A leucine on a helix of the target lies where the framework and CDR2 of the starting nanobody meet. The target is a HicB family antitoxin of a type II toxin-antitoxin system from Pirellulaceae, possibly a single domain of it.

Target sequence: MSYYVIIETDQGYTIAGVREGSNAETAAQEAGGVLIDDARYHTLEQALNVLSAMPSPFPSKAMG

Starting nanobody: EVQLVESGGGVVQPGGSLRLSCAASGSTISGKIMAWYRQAPGKQRELVALIQSGDITLSADSVKGRFTISRVNAKDTVYLQMNSLRPEDTALYYCYMLKRVGGRNYQYWGQGTLVTVSS

Predicted complex (target, then binder):
């Protein structure tokens, strides 16, 4: 993956990987969601660290 | 209290395979982000793979194509299938749960299971 993005799906926020030569909107569409912002993360761990620190409002049903 | 207990670690030759298990108690794993991290001696802990809602998985570049995370929600168990093992995969492997409820985040860690890859 060239980078990672955070997307919103009907199951909550998730991480999508962006392939070499692709773009964030394509990756979000393929993962069934929409981008929440323009941030790009170089590693999967950076993306998970950000996701784990995001405050409200996460859908509790999607997590539970 | 949420507990994560890893098992399946051991000693294996390069090119070998191992399957790690992580049994969760005190919480279901359905709907949570579950992950495996590892820490080699003298190195920082690093994310290896994660599994999200709908069983969507992602792996670190260093293990892509060799390691597969999976889970069985009915057993509250997460797995890491490790193939084509290399000496640099030697590490203590930790199970991780991210539980988000309302606006609050809860992170849980297991005690780790040791994987040694040596010729």
């Amino acid at each position: 993956m060239s980078y990672y993005v955070i997307i919103e799906t009907d199951q909550g926020y998730t991480i999508a990987g962006v392939r070499e030569g692709s773009n964030a909107e394509t990756a979000a569409q393929e993962a069934g969601g929409v981008l929440i912002d323009d941030a790009r993360y170089h590693t999967l761990e950076q993306a998970l660290n950000v996701l784990s620190a995001m405050p409200s409002p996460f859908p509790s049903k999607a997590m539970g | 209290e949420v507990q994560l207990v890893e098992s399946g670690g051991g000693v294996v030759q390069p090119g070998g395979s191992l399957r790690l298990s992580c049994a969760a108690s005190g919480s279901t794993i359905s709907g949570k982000i579950m992950a495996w991290y590892r820490q080699a001696p003298g190195k920082q802990r690093e994310l290896v793979a994660l599994i999200q809602s709908g069983d969507i998985t992602l792996s670190a570049d260093s293990v892509k194509g060799r390691f597969t995370i999976s889970r069985v929600n009915a057993k509250d168990t997460v797995y890491l299938q490790m193939n084509s093992l290399r000496p640099e995969d030697t590490a203590l492997y930790y199970c991780y749960m991210l539980k988000r409820v309302g606006g609050r985040n809860y992170q849980y860690w297991g005690q780790g299971t040791l994987v040694t890859v040596s010729s």

All structures and binding effects described here are computed, and none has been measured. Residues are numbered sequentially along each chain, without an antibody numbering scheme.

That leucine, target L44, forms a hydrophobic patch with L48 and L51, which the binder covers with I33, Y37, L47, L50 and L58. On one side, binder Q52 hydrogen-bonds to the backbone of target I15 in a strand. On the other, CDR3 meets the end of the helix around target S52. Each candidate is made from and compared with the working design, meaning the best sequence so far.

The first candidate, S59R, replaces a CDR2 serine that only grazes target Y4 and L44. The substitution is predicted to be deleterious. Arginine makes the same marginal contacts, so it may add bulk and charge without finding a partner.

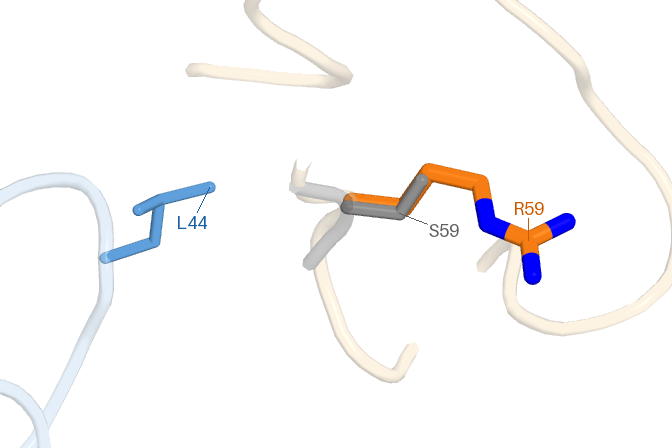
S59R beside target L44, with the old side chain in gray, the new one in orange and the target in blue. The close-ups each come from a single predicted structure, whose polar contacts are dashed; the description keeps to bonds found in a majority of the models.

In L58Y+Q107R, the CDR2 leucine being replaced rests against target I15 and L44, while the CDR3 glutamine brushes target S52. This candidate comes out behind in the prediction. Tyrosine reaches further, adding target M1, Y4, A16 and G17 and a hydrogen bond to the G17 backbone, and arginine settles against S52. Other binder residues gain contacts too, but binder Q52 loses its packing against target I15. A broader footprint may therefore come with a poorer fit along the strand.

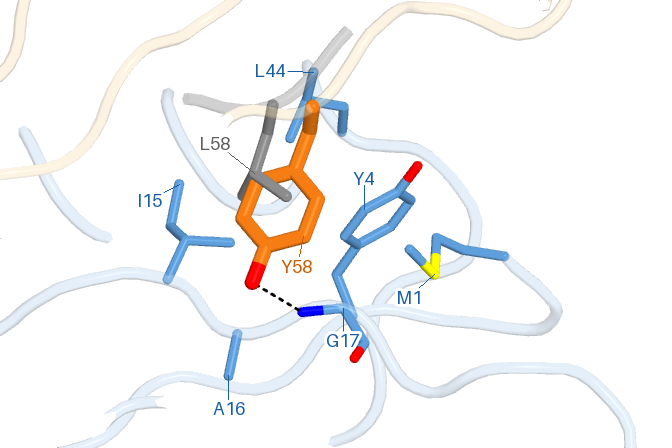
L58Y among target M1, Y4, I15, A16, G17 and L44.

L98S changes a CDR3 leucine that lies against target S52. The modelled interface deteriorates sharply, and the binder can no longer be placed reliably. The leucine probably fills space over the helix that a small polar side chain leaves open.

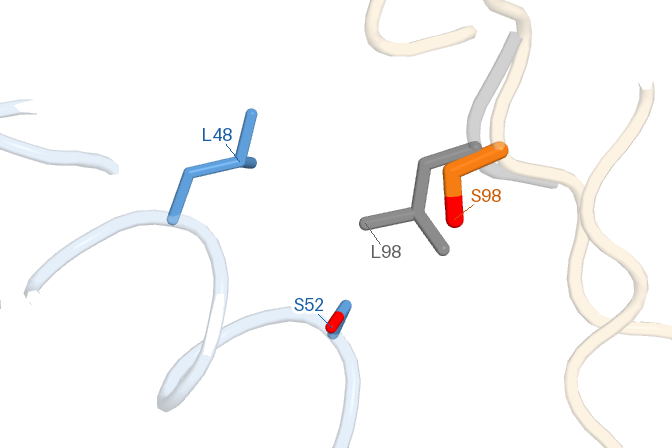
L98S laid onto the earlier design's pose, with target L48 and S52.

Binder L50, in CDR2, contacts both L44 and L48 of the target. With L50F, the modelled interaction gets much weaker. No dependable binding arrangement emerges, perhaps because the rigid ring, although hydrophobic, is too large for this space.

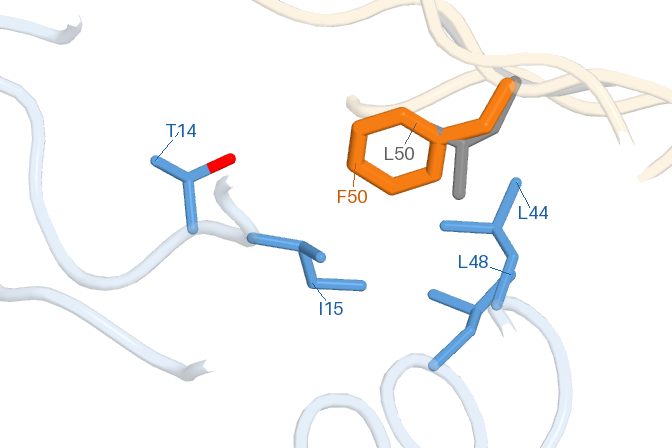
L50F with target T14, I15, L44 and L48.

L50G removes the side chain that meets those same target leucines. It is predicted to be strongly deleterious, and the geometry of the complex is again uncertain. Glycine would leave a cavity, so the two results together suggest a need for a side chain of about leucine's size.

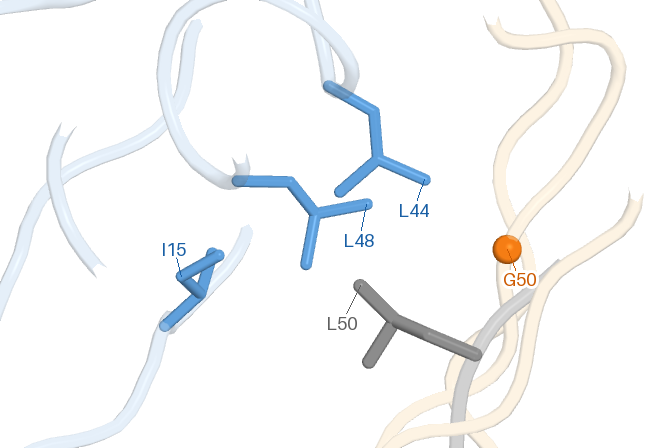
L50G with target I15, L44 and L48.

S30N+L58D alters a CDR1 serine with no lasting target contact and the leucine that covers target I15 and L44. The modelled interface deteriorates, leaving no trustworthy picture of the new contacts. The cost of placing a carboxylate against hydrophobic residues is a plausible cause, although the substitutions are not separated.

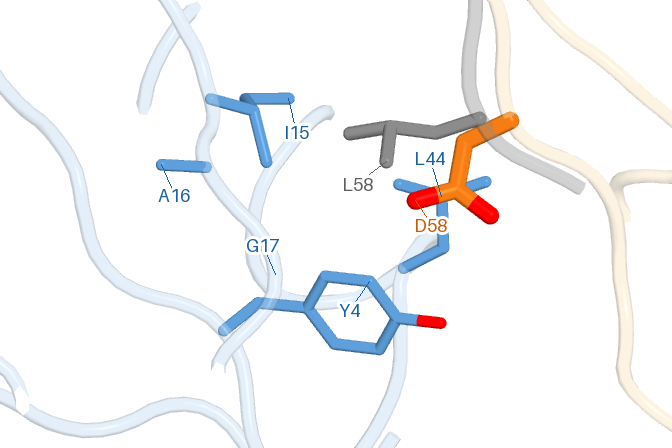
L58D near target Y4, I15, A16, G17 and L44.

N105K+Q107H lies within CDR3, where N105 hydrogen-bonds to the backbone of target S52 and M54, and Q107 lightly touches S52. The pair is predicted to be deleterious. Both new residues lean on target S52, and lysine also on A53, but the hydrogen bonds are gone. A short amide may suit the exposed backbone at the helix end better than a long, flexible amine.

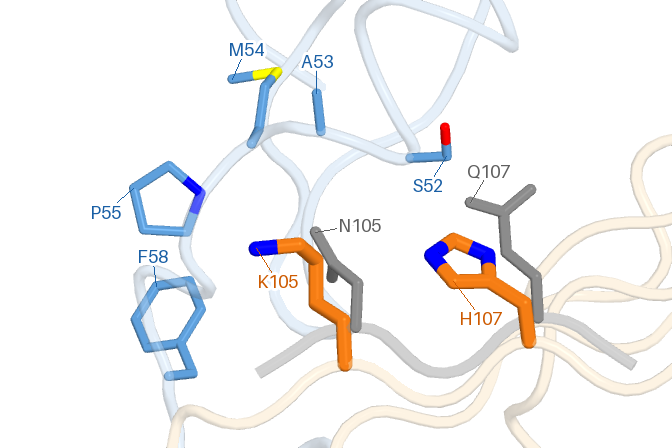
N105K+Q107H with target S52, A53, M54, P55 and F58.

Y96Q exchanges a CDR3 tyrosine that is in slight contact with target L48 and S52. The modelled interaction gets weaker. Glutamine only skims target L48, and binder Y37 loses its packing there, although binder R100 gains a hydrogen bond to the target M54 backbone. The aromatic ring may help to organize its neighbours.

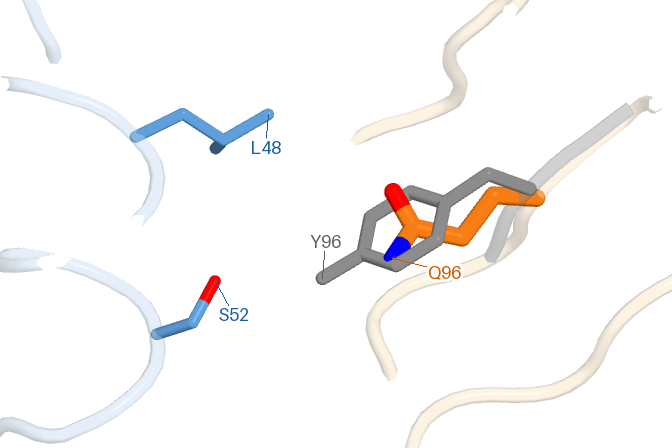
Y96Q beside target L48 and S52.

S30L places leucine at the CDR1 position where serine has no steady partner on the target. It is predicted to be neutral and is not carried forward. The leucine makes only glancing contact with target M63, consistent with a peripheral position.

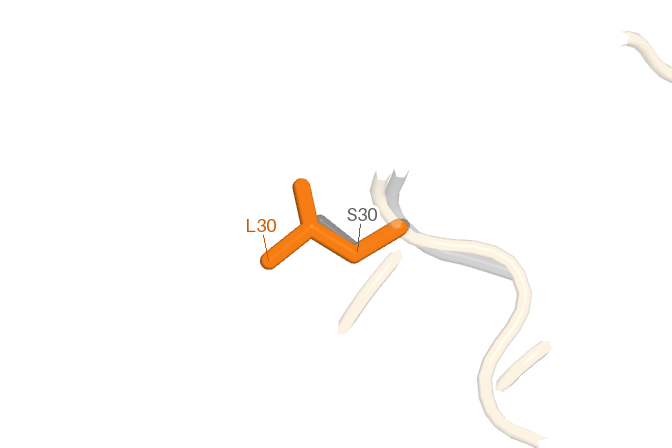
S30L, with no target residue close enough to be drawn.

T28Y+N105F replaces a CDR1 threonine lacking stable target contact, along with the asparagine bonded to the backbone of target S52 and M54. The candidate comes out far behind in the prediction, with no well-defined complex. Phenylalanine cannot make the amide's hydrogen bonds, which echoes their loss with lysine, but T28Y may also contribute.

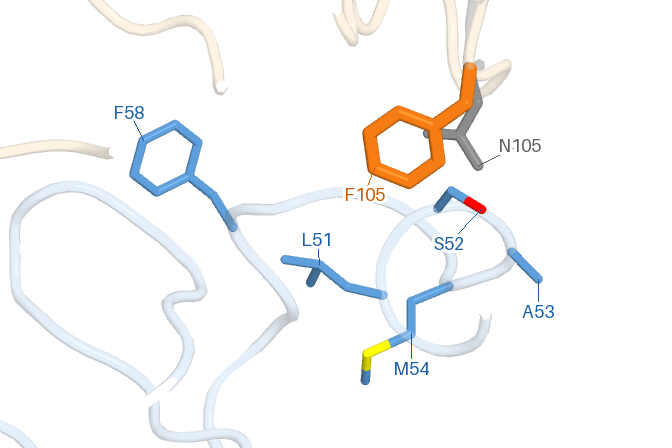
N105F with target L51, S52, A53, M54 and F58.

S59L revisits the serine at the fringe of target Y4 and L44. The modelled interface deteriorates. Leucine engages them no more closely, and binder R100 gains a hydrogen bond to the target M54 backbone, so the contacts do not explain the result. Taken with S59R, it suggests a preference for a small residue.

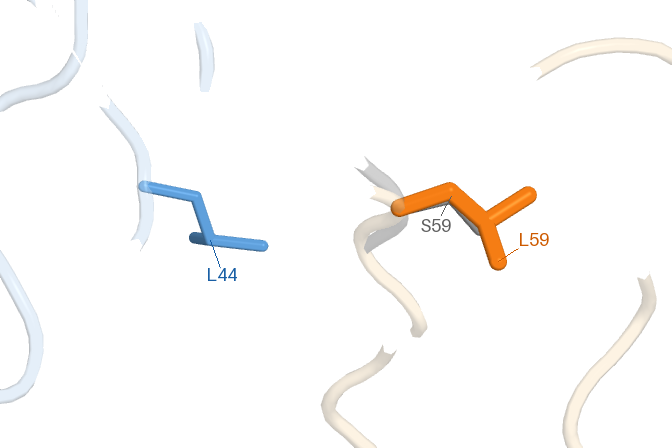
L59 in place of serine (S59L), beside target L44.

L50S+G102D changes the leucine on target L44 and L48 and a CDR3 glycine that skirts target F58 and S60. The modelled interaction gets far weaker, and the binder's placement becomes unreliable. Lost hydrophobic packing at position 50 would agree with L50G, though an effect of the aspartate cannot be excluded.

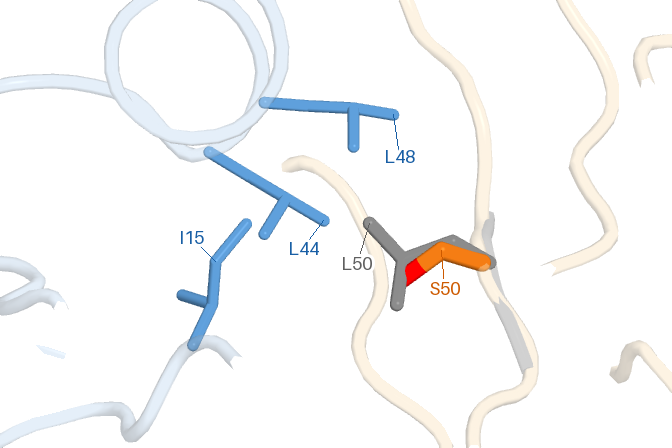
L50S with target I15, L44 and L48.

S53A removes the hydroxyl from a CDR2 serine resting on target Q11. The substitution is predicted to be beneficial and enters the working design. Alanine keeps the Q11 contact, while binder R100 gains a hydrogen bond to the target M54 backbone. That bond also appears with Y96Q and S59L, so it is unlikely to be the whole explanation. A methyl group may simply cost less to bury than an unpaired hydroxyl.

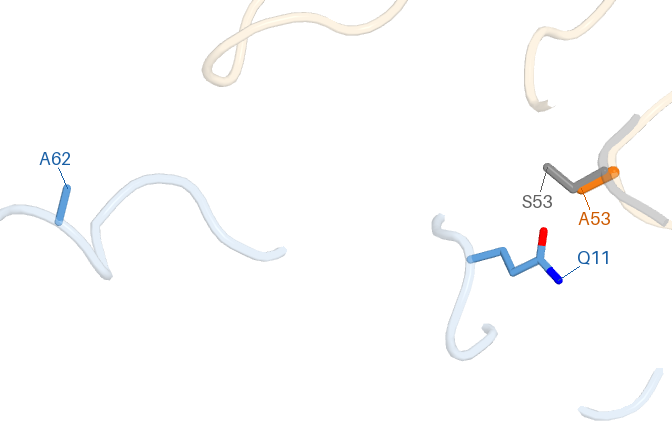
S53A with target Q11 and A62.

L58I+G103R replaces a leucine that now lies against target Y4, I15 and L44, and a CDR3 glycine that grazes target P55 and S56. The modelled interface deteriorates markedly. R103 forms a backbone-to-backbone hydrogen bond with target S56, but isoleucine loses Y4. Binder L50 also loses its packing on target L48, and binder R100 its bond to target M54. Branching near the backbone at position 58 may disturb the hydrophobic patch, or arginine may shift CDR3.

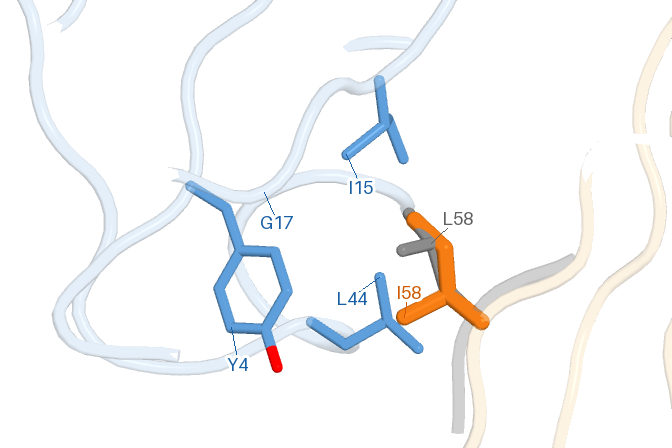
L58I among target Y4, I15, G17 and L44.

K32R+I33L makes two conservative substitutions in CDR1, where the lysine has no persistent target contact and the isoleucine meets target L51. This candidate comes out ahead in the prediction and becomes the working design. Arginine likewise finds no steady partner, whereas L33 now packs against target L48. Better packing on the helix is the likelier explanation, but neither substitution is tested alone.

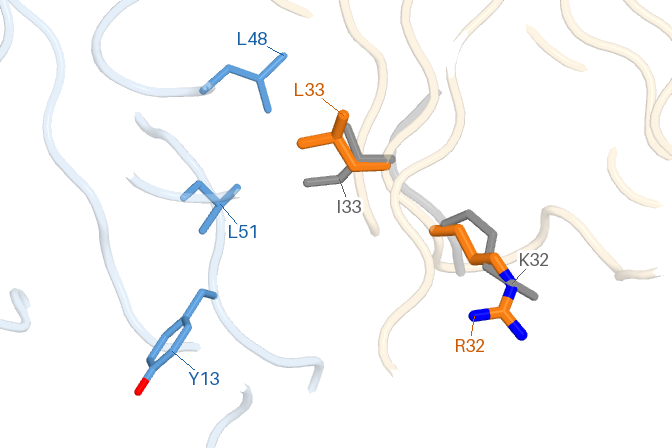
K32R+I33L with target Y13, L48 and L51.

G103F+Q107K changes the glycine bordering target P55 and S56 and the glutamine at the edge of target S52. The modelled interaction gets stronger, and both substitutions are kept. Phenylalanine lies against target P55, while lysine stays in marginal contact with S52. Aromatic rings often pack favorably on proline, which could explain the gain, although the share due to lysine is unknown.

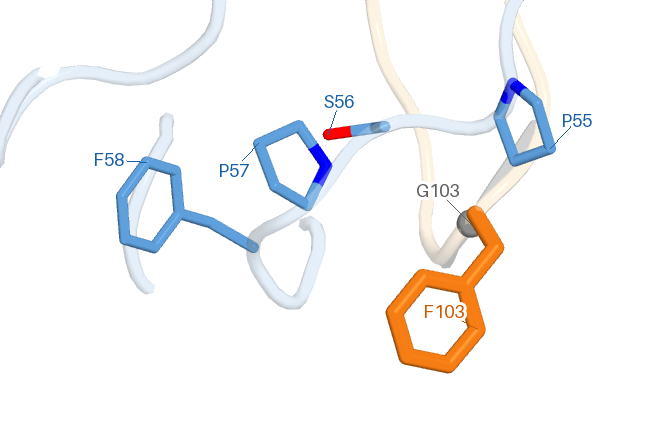
G103F with target P55, S56, P57 and F58.

The best design overall is K32R+I33L+S53A+G103F+Q107K. It comes out far ahead of the starting nanobody in the prediction, and its interface is modelled with confidence.

Final nanobody: EVQLVESGGGVVQPGGSLRLSCAASGSTISGRLMAWYRQAPGKQRELVALIQAGDITLSADSVKGRFTISRVNAKDTVYLQMNSLRPEDTALYYCYMLKRVGFRNYKYWGQGTLVTVSS

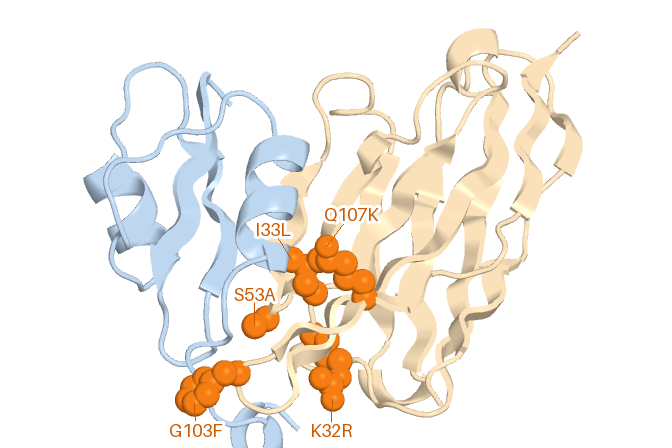
The whole final complex, with the target in pale blue, the binder in pale orange and the side chains that differ from the start as orange spheres.

Against this target, the predictions favor a closely fitted hydrophobic surface over target L44 and L48, supplied by binder L33, Y37, L47, L50 and L58, with L98 further along the helix. Leucine is preferred over every alternative tried at binder positions 50, 58 and 98, although position 58 is only ever changed as part of a pair. Polar contacts surround this core: binder Q52 bonds to the backbone of target I15, binder K64 to target Y4, and binder N105 to the backbone of target S52 and M54.

At the margins, the predictions favor small residues at binder positions 53 and 59, tyrosine at 96 and, in combination with K107, an aromatic ring at 103 facing target P55. They argue against enlarging or shrinking binder L50, placing charge on the hydrophobic patch, and giving up the amide of binder N105, even where the replacement touches more of the target.